Antibody mutations against a Bradyrhizobium transcriptional regulator

The target was a transcriptional regulator from Bradyrhizobium, or possibly one domain of it: MRYEKQTFVEKARLAWGTPAPDWIQVLAEEADRVTATRAAKNIGYSAAVLSHVFANNYKGDLGAVEQKVRGALLGVKVMCPVYGEIGRDQCLDLQKNGPPFSSEASGRCYRSCRGIGGIPKCPNSRIPDGAR

The starting antibody Fv, numbered sequentially along each chain, was: VH: DVQLQESGPSLVKPSQTLSLTCSVTGDSITSNYWSWIRKFPGNRLEYMGYVSASGYTYYNPSLKSRISITRDTSKNQYYLDLNSVTTEDTATYYCANNAKDYWGQGTLVTVSA VL: DIVLTQSPATLSVTPGNSVSLSCRASQSVNKYLHWYQQKSHESPRLLIKFASTRVSGIPSRFSGSGSGTDFTLSINSVETEDFGMYFCQQGETLPITFGGGTKLEIK

In silico complex, binder last:
Amino acid sequence: MRYEKQTFVEKARLAWGTPAPDWIQVLAEEADRVTATRAAKNIGYSAAVLSHVFANNYKGDLGAVEQKVRGALLGVKVMCPVYGEIGRDQCLDLQKNGPPFSSEASGRCYRSCRGIGGIPKCPNSRIPDGAR
Amino acid sequence: DVQLQESGPSLVKPSQTLSLTCSVTGDSITSNYWSWIRKFPGNRLEYMGYVSASGYTYYNPSLKSRISITRDTSKNQYYLDLNSVTTEDTATYYCANNAKDYWGQGTLVTVSA
Amino acid sequence: DIVLTQSPATLSVTPGNSVSLSCRASQSVNKYLHWYQQKSHESPRLLIKFASTRVSGIPSRFSGSGSGTDFTLSINSVETEDFGMYFCQQGETLPITFGGGTKLEIK
Repeated sequence: MRYEKQTFVEKARLAWGTPAPDWIQVLAEEADRVTATRAAKNIGYSAAVLSHVFANNYKGDLGAVEQKVRGALLGVKVMCPVYGEIGRDQCLDLQKNGPPFSSEASGRCYRSCRGIGGIPKCPNSRIPDGAR
Repeated sequence: DVQLQESGPSLVKPSQTLSLTCSVTGDSITSNYWSWIRKFPGNRLEYMGYVSASGYTYYNPSLKSRISITRDTSKNQYYLDLNSVTTEDTATYYCANNAKDYWGQGTLVTVSA
Repeated sequence: DIVLTQSPATLSVTPGNSVSLSCRASQSVNKYLHWYQQKSHESPRLLIKFASTRVSGIPSRFSGSGSGTDFTLSINSVETEDFGMYFCQQGETLPITFGGGTKLEIK
């Protein structure tokens, strides 16, 4: 009997147990639809990262990947103190920015994400306390 | 190796909140999903819910109004709160990651006046 | 919720004989049916995943078959260490559900 090549959804269900977590399912469906390389790029990661995530063997910050997927593919929004309602994936991208800043708003966001200057740290931040 | 350990009271009065802790060692709770599963007298198993790597939760609809699963990533612990318990909530409670076949030893919680 | 019905509830067997345990789903779970063993005072232990894939370290006398709604766990030449409870679990749809179990006991 001849079989079709295994899909990313099938690979993920094998590694994550069944059913796969909803964001894994959605990411795998996207990778099946457009390729792993394109799906990874759309959420700001590499195809290698997706391969490890689908295999349930990613050694990095899995929660960050989950939040990028939820923002980009599931429409999850957060309330940014500086930019208002934005996608969670956009929020994570903003947290990576540092000086020199392209705008006053990006400088305020940098400080808010880190809690610098006596300002309470943004509740949406994943930056460790005391990090720069 | 990964170890999961339940802790909490073994006796809870009806109408109170059942609160349990799972302590995880050998893996970070931000690296995977973590579940609560219970086994009733008579050997019936029930999947209660999970908390994801990023802190999102899923609850079995049968428990949705009564269940809360939370975590403290700094302690590498996650928690079960089950509100308004009755004697029908008497069970052995397991913390688990059943996809990786990780299980705690289980803790019996009896709900009795 | 998907209901899993296991039969028989209790299966008495003399060591050395072979047995089959049944699990029937209320709707198709495709191949996403898993088998657990739970001995007294122990946590569940995964034996078979995806209907027929034996977990590493599980003796070859355990095998699984079926798809859709009807599944079987077979134990060839039962050993004394095999007595205990056996549960099927479906992973097709949340919430994950378990069968009521089959107790395998010495005859």

Every structure described here, and every gain, loss or tie in binding, was computed rather than measured.

Step 1. We began with heavy p.Ser54Ala / light p.Gly91Ile. Ser54, in CDR-H2, lay against the target's helical Gly63, Glu66 and Gln67, hydrogen-bonding to Glu66 through both side chain and backbone. Gly91, in CDR-L3, made a backbone hydrogen bond to target Thr18. The prediction read: probably a worse binder. Ala54 kept its packing and backbone bond but had no hydroxyl for Glu66. Ile91 rested on Thr18, its backbone now bonding to target Arg13. Heavy Asn32 also lost target Asn56, and light Tyr32 lost Thr18. Either mutation could have been responsible, and the start remained our working design.

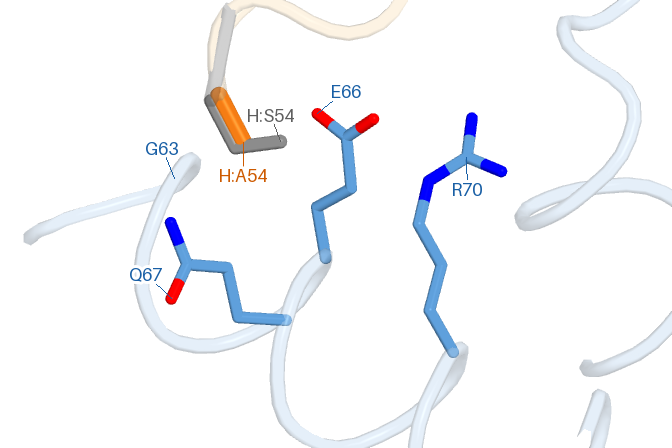
Heavy p.Ser54Ala near target Gly63, Glu66, Gln67 and Arg70, with the old side chain gray, the new one orange and target residues blue. In every panel, a dashed line is a polar contact in that particular model; only those that persist from model to model count as bonds in the text.

Step 2. Heavy p.Lys100Gln changed a CDR-H3 residue that only grazed target Asn56. Next to the working design, this variant was predicted to bind less well. Gln100 made no lasting contact. Heavy Asn98 reached the backbone of target Trp16 and light Ile96 met Pro19, but heavy Asn32, Ala53 and Ala99 lost contacts with Asn56, Glu66 and Trp16, respectively. The lysine may have helped position its neighbors, and it stayed.

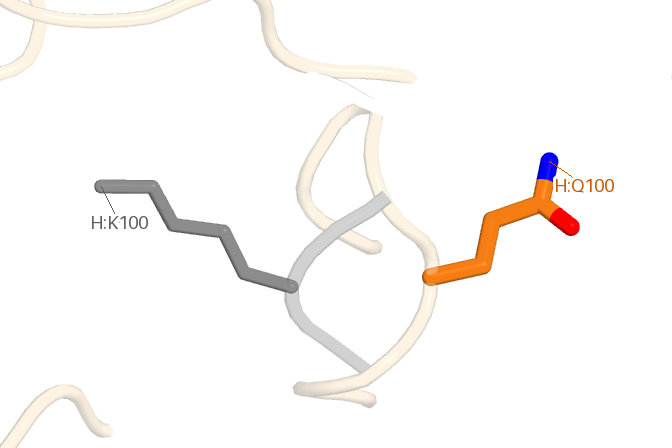
Heavy p.Lys100Gln, with the old binder overlaid on the new pose and no target residue near enough to draw.

Step 3. Next came heavy p.Ala53Leu / light p.Phe50Trp. Ala53 nestled against target Leu62 and bonded to Glu66 through its backbone; Phe50, in CDR-L2, covered target Arg13, Leu14 and Thr18. For this pair, predicted binding was far looser, and we kept neither. The complex could not be modelled reliably, so crowding by the larger side chains was only a guess.

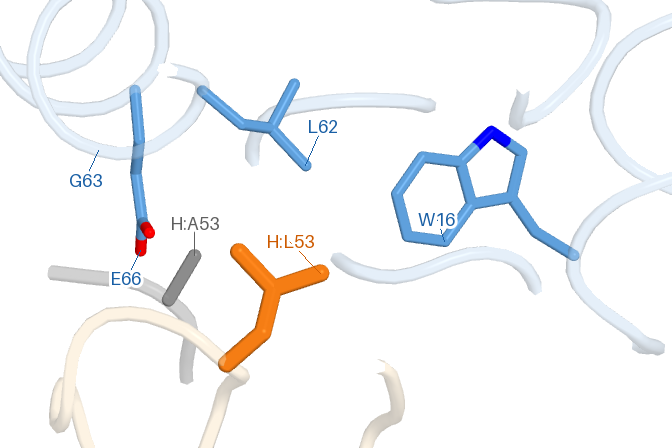
Heavy p.Ala53Leu with target Trp16, Leu62, Gly63 and Glu66.

Step 4. Heavy p.Tyr56Ala / light p.Gly91Ala altered the CDR-H2 tyrosine lying against target Arg70 and the glycine bonded to Thr18. Looking at these mutations, the computed verdict was unfavorable, and both were dropped. No dependable pose emerged. Losing the ring could have removed support for the arginine, or a methyl at 91 could have strained the loop.

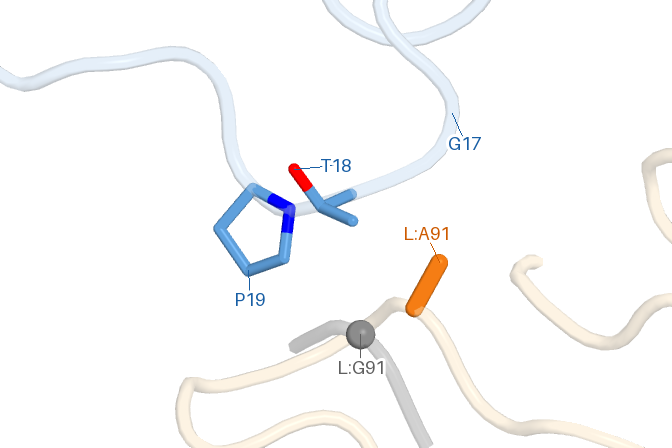
Light p.Gly91Ala with target Gly17, Thr18 and Pro19.

Step 5. Heavy p.Ser54Pro / light p.Gly91Lys returned to the residues bonded to target Glu66 and Thr18. Once these were made, the predicted interaction was badly undermined, so the working design stood. The pose was uncertain. Proline has neither a hydroxyl nor a backbone NH to offer Glu66, while lysine may have been too bulky for the glycine's place.

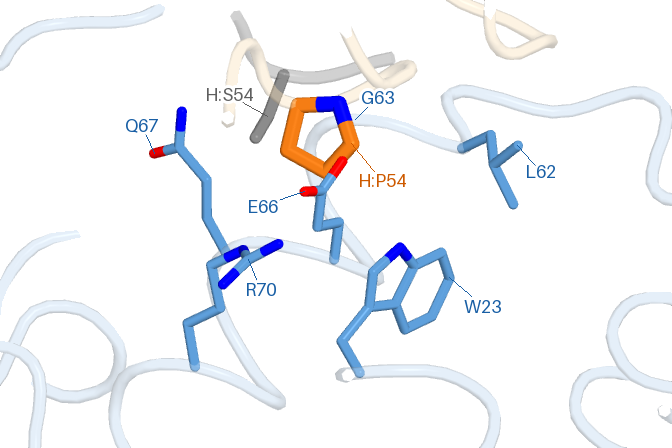
Heavy p.Ser54Pro, overlaid on the earlier design's pose, with target Trp23, Leu62, Gly63, Glu66, Gln67 and Arg70.

Step 6. We then saw heavy p.Ala53Leu alone, replacing the methyl beside target Leu62. The call was a probably weaker binder, and alanine stayed. Again there was no trustworthy pose, but leucine by itself was enough to do harm, perhaps for lack of room against the helix. The steeper fall in step 3 suggested that light Trp50 had added to the damage.

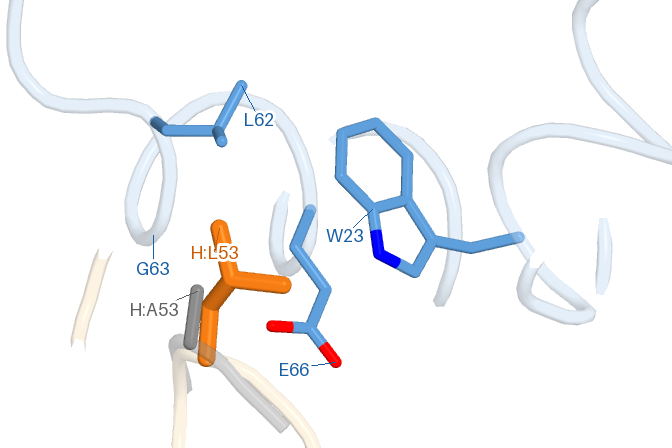
Heavy p.Ala53Leu with target Trp23, Leu62, Gly63 and Glu66.

Step 7. Heavy p.Asn98Arg changed a CDR-H3 residue with no consistent target contact. Beside the working design, the variant was predicted to bind far better, and it took over that role. Arg98 hydrogen-bonded to the backbone of target Thr18 and Pro19, and light Ile96 settled against Pro19. Arginine's long reach and multiple donors probably suited the exposed carbonyls of this loop.

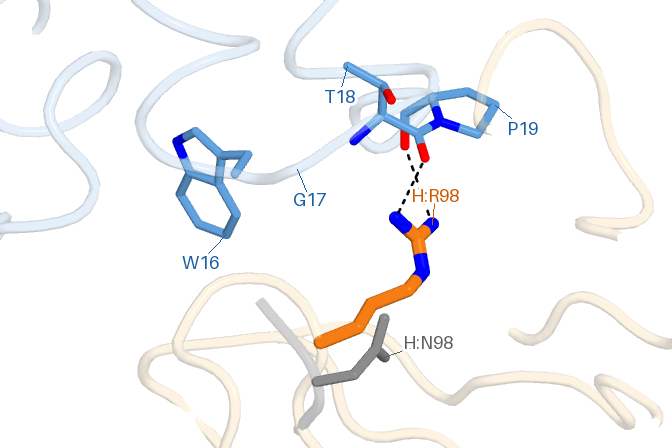
Heavy p.Asn98Arg with target Trp16, Gly17, Thr18 and Pro19.

Step 8. On that background came heavy p.Ser54Arg / light p.Phe50Tyr, at the serine bonded to target Glu66 and the ring that had started against Arg13, Leu14 and Thr18. As for binding, it was expected to be much looser, and both were discarded. The model gave no reliable placement. Arginine might have complemented the glutamate's charge yet been too large to fit; the tyrosine's share could not be separated.

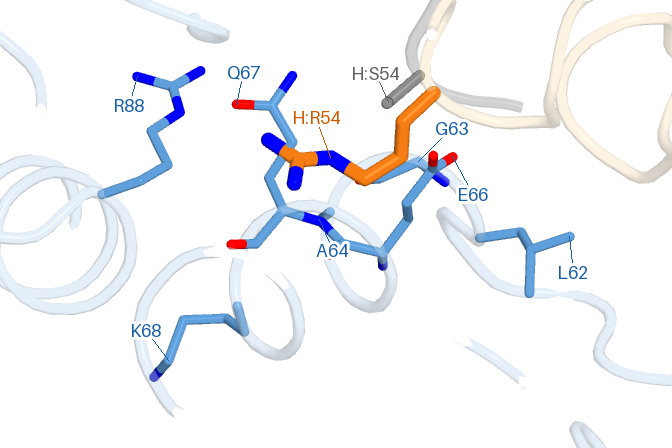
Heavy p.Ser54Arg, overlaid on the earlier design's pose, with target Leu62, Gly63, Ala64, Glu66, Gln67, Lys68 and Arg88.

Step 9. Heavy p.Ser54Asp / p.Tyr56Pro changed the CDR-H2 partners of target Glu66 and Arg70 together. Here the computed verdict was strongly unfavorable, leaving the working design unchanged. Without a credible pose, we could only infer that aspartate repelled Glu66, or that proline distorted the loop while removing the ring from Arg70.

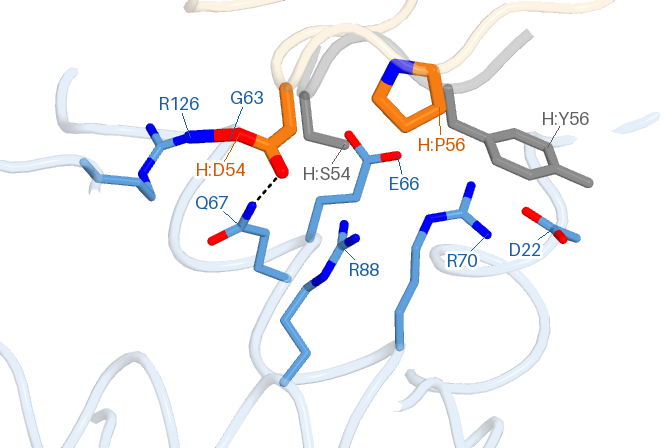
Heavy p.Ser54Asp / p.Tyr56Pro with target Asp22, Gly63, Glu66, Gln67, Arg70, Arg88 and Arg126.

Step 10. In heavy p.Ser31Asn / p.Thr57Ala, the CDR-H1 serine had only brushed target Trp16, Asn56 and Leu62, and the CDR-H2 threonine had no stable partner. With these in place, the modelled interaction was strengthened, and both entered the working design. Asn31 brushed the same residues and Ala57 stayed out of contact, so the contacts did not explain the gain.

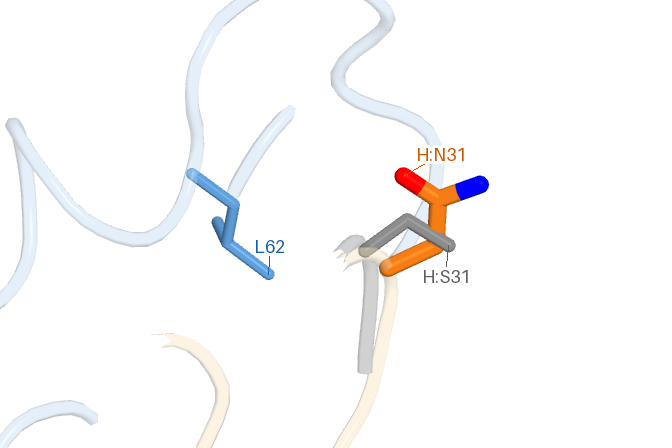
Heavy p.Ser31Asn beside target Leu62.

Step 11. Light p.Leu94Tyr / p.Ile96Val changed CDR-L3 residues that both leaned on target Pro19. The prediction read: probably a better binder, and we carried both forward. Tyr94 lay across Pro19 and Ala20 and hydrogen-bonded to the backbone of each. Val96 still touched Pro19, and light Gln89 gained a bond to the Thr18 backbone. A ring with a hydroxyl plausibly suited a loop offering both nonpolar surface and free backbone groups, although the smaller valine may also have helped.

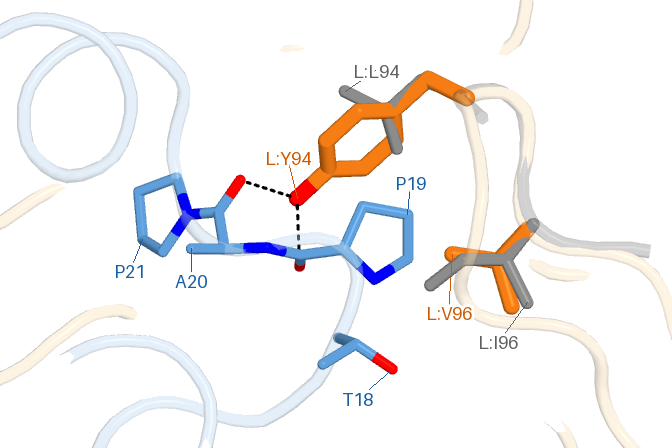
Light p.Leu94Tyr / p.Ile96Val with target Thr18, Pro19, Ala20 and Pro21.

Step 12. Light p.Glu92Phe replaced a CDR-L3 glutamate that had originally formed a salt bridge with target Arg13 but now only skimmed Arg13 and Pro19. Next to the working design, predicted binding was about equal, so glutamate stayed. Phe92 merely grazed Pro19, suggesting that this position now contributed little.

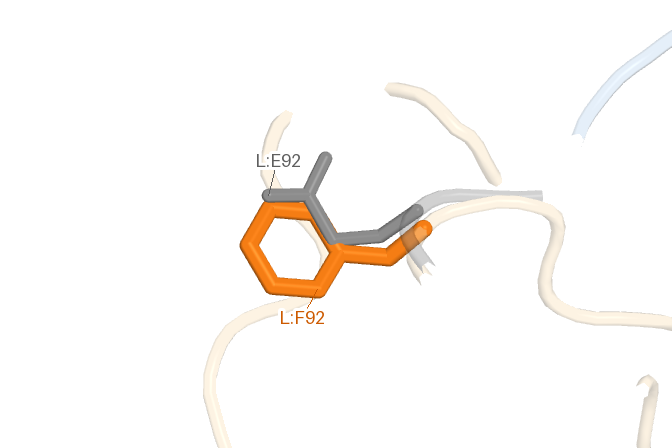
Light p.Glu92Phe, with no target residue near enough to draw.

Step 13. Light p.Tyr32Trp enlarged a CDR-L1 ring that rested on target Arg13 and Thr18 and hydrogen-bonded to Arg13. Regarding this mutation, modelled binding was much like that of the working design, and tyrosine was retained. Trp32 extended the packing to target Glu10 but gave up the hydrogen bond. Heavy Tyr50 gained a bond to target Asp22, while heavy Asn32 lost Asn56 and light Phe50 lost Thr18. Gains and losses apparently cancelled.

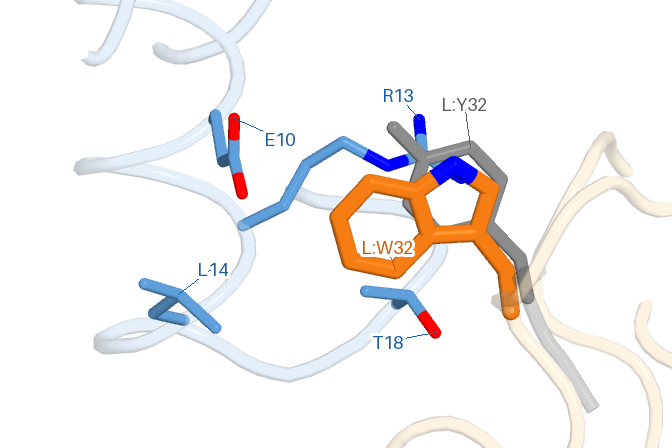
Light p.Tyr32Trp with target Glu10, Arg13, Leu14 and Thr18.

Step 14. Heavy p.Arg98Tyr / light p.Tyr94Trp changed the residues bonded to the target backbone at Thr18 and Pro19, and at Pro19 and Ala20, respectively. Looking at this pair, the predicted verdict was strongly unfavorable, and neither was kept. Tyr98 still bonded to Pro19 but only packed against Thr18. Trp94 kept its packing and the Ala20 bond but lost the one to Pro19, and heavy Asn32 let go of Asn56. Aromatic bulk seemed a poor substitute for those hydrogen bonds, though we could not divide the blame.

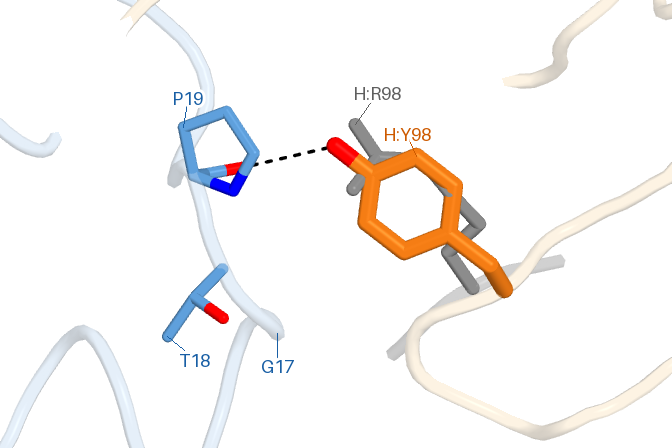
Heavy p.Arg98Tyr with target Gly17, Thr18 and Pro19.

The best design overall was therefore that of step 11, carrying heavy p.Ser31Asn / p.Thr57Ala / p.Asn98Arg and light p.Leu94Tyr / p.Ile96Val. It had a confidently modelled interface and was predicted to bind far better than the start.

Its sequence was: VH: DVQLQESGPSLVKPSQTLSLTCSVTGDSITNNYWSWIRKFPGNRLEYMGYVSASGYAYYNPSLKSRISITRDTSKNQYYLDLNSVTTEDTATYYCANRAKDYWGQGTLVTVSA VL: DIVLTQSPATLSVTPGNSVSLSCRASQSVNKYLHWYQQKSHESPRLLIKFASTRVSGIPSRFSGSGSGTDFTLSINSVETEDFGMYFCQQGETYPVTFGGGTKLEIK

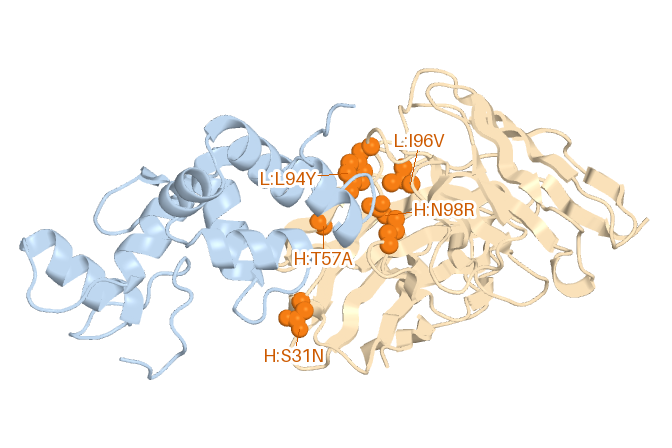
The whole final complex, with the target pale blue, the binder pale orange and side chains differing from the start as orange spheres.

So what did this target want? Above all, the predictions favored hydrogen bonds to the backbone of its Thr18 to Ala20 loop: a long donor, arginine, at heavy 98 and, as a pair, tyrosine at light 94 with valine at 96. Around these, heavy Tyr33 and Ala99 held target Trp16, heavy Tyr33 and Tyr50 met Pro21, and light Tyr32 and Phe50 covered Arg13, Leu14 and Thr18 between them. At the helix bearing Glu66, the predictions favored small residues, heavy Ser52, Ala53 and Ser54, with the Tyr56 ring against Arg70. They also favored keeping heavy Lys100 and, for unclear reasons, pairing heavy Asn31 with Ala57. Light 92 tolerated phenylalanine, and light 32 tryptophan.

The predictions argued against leucine at heavy 53 and against trading the loop's hydrogen bonds for larger rings. Every variant altering heavy Ser54 or Tyr56, or light Phe50 or Gly91, also fared worse, although none of those positions was changed alone.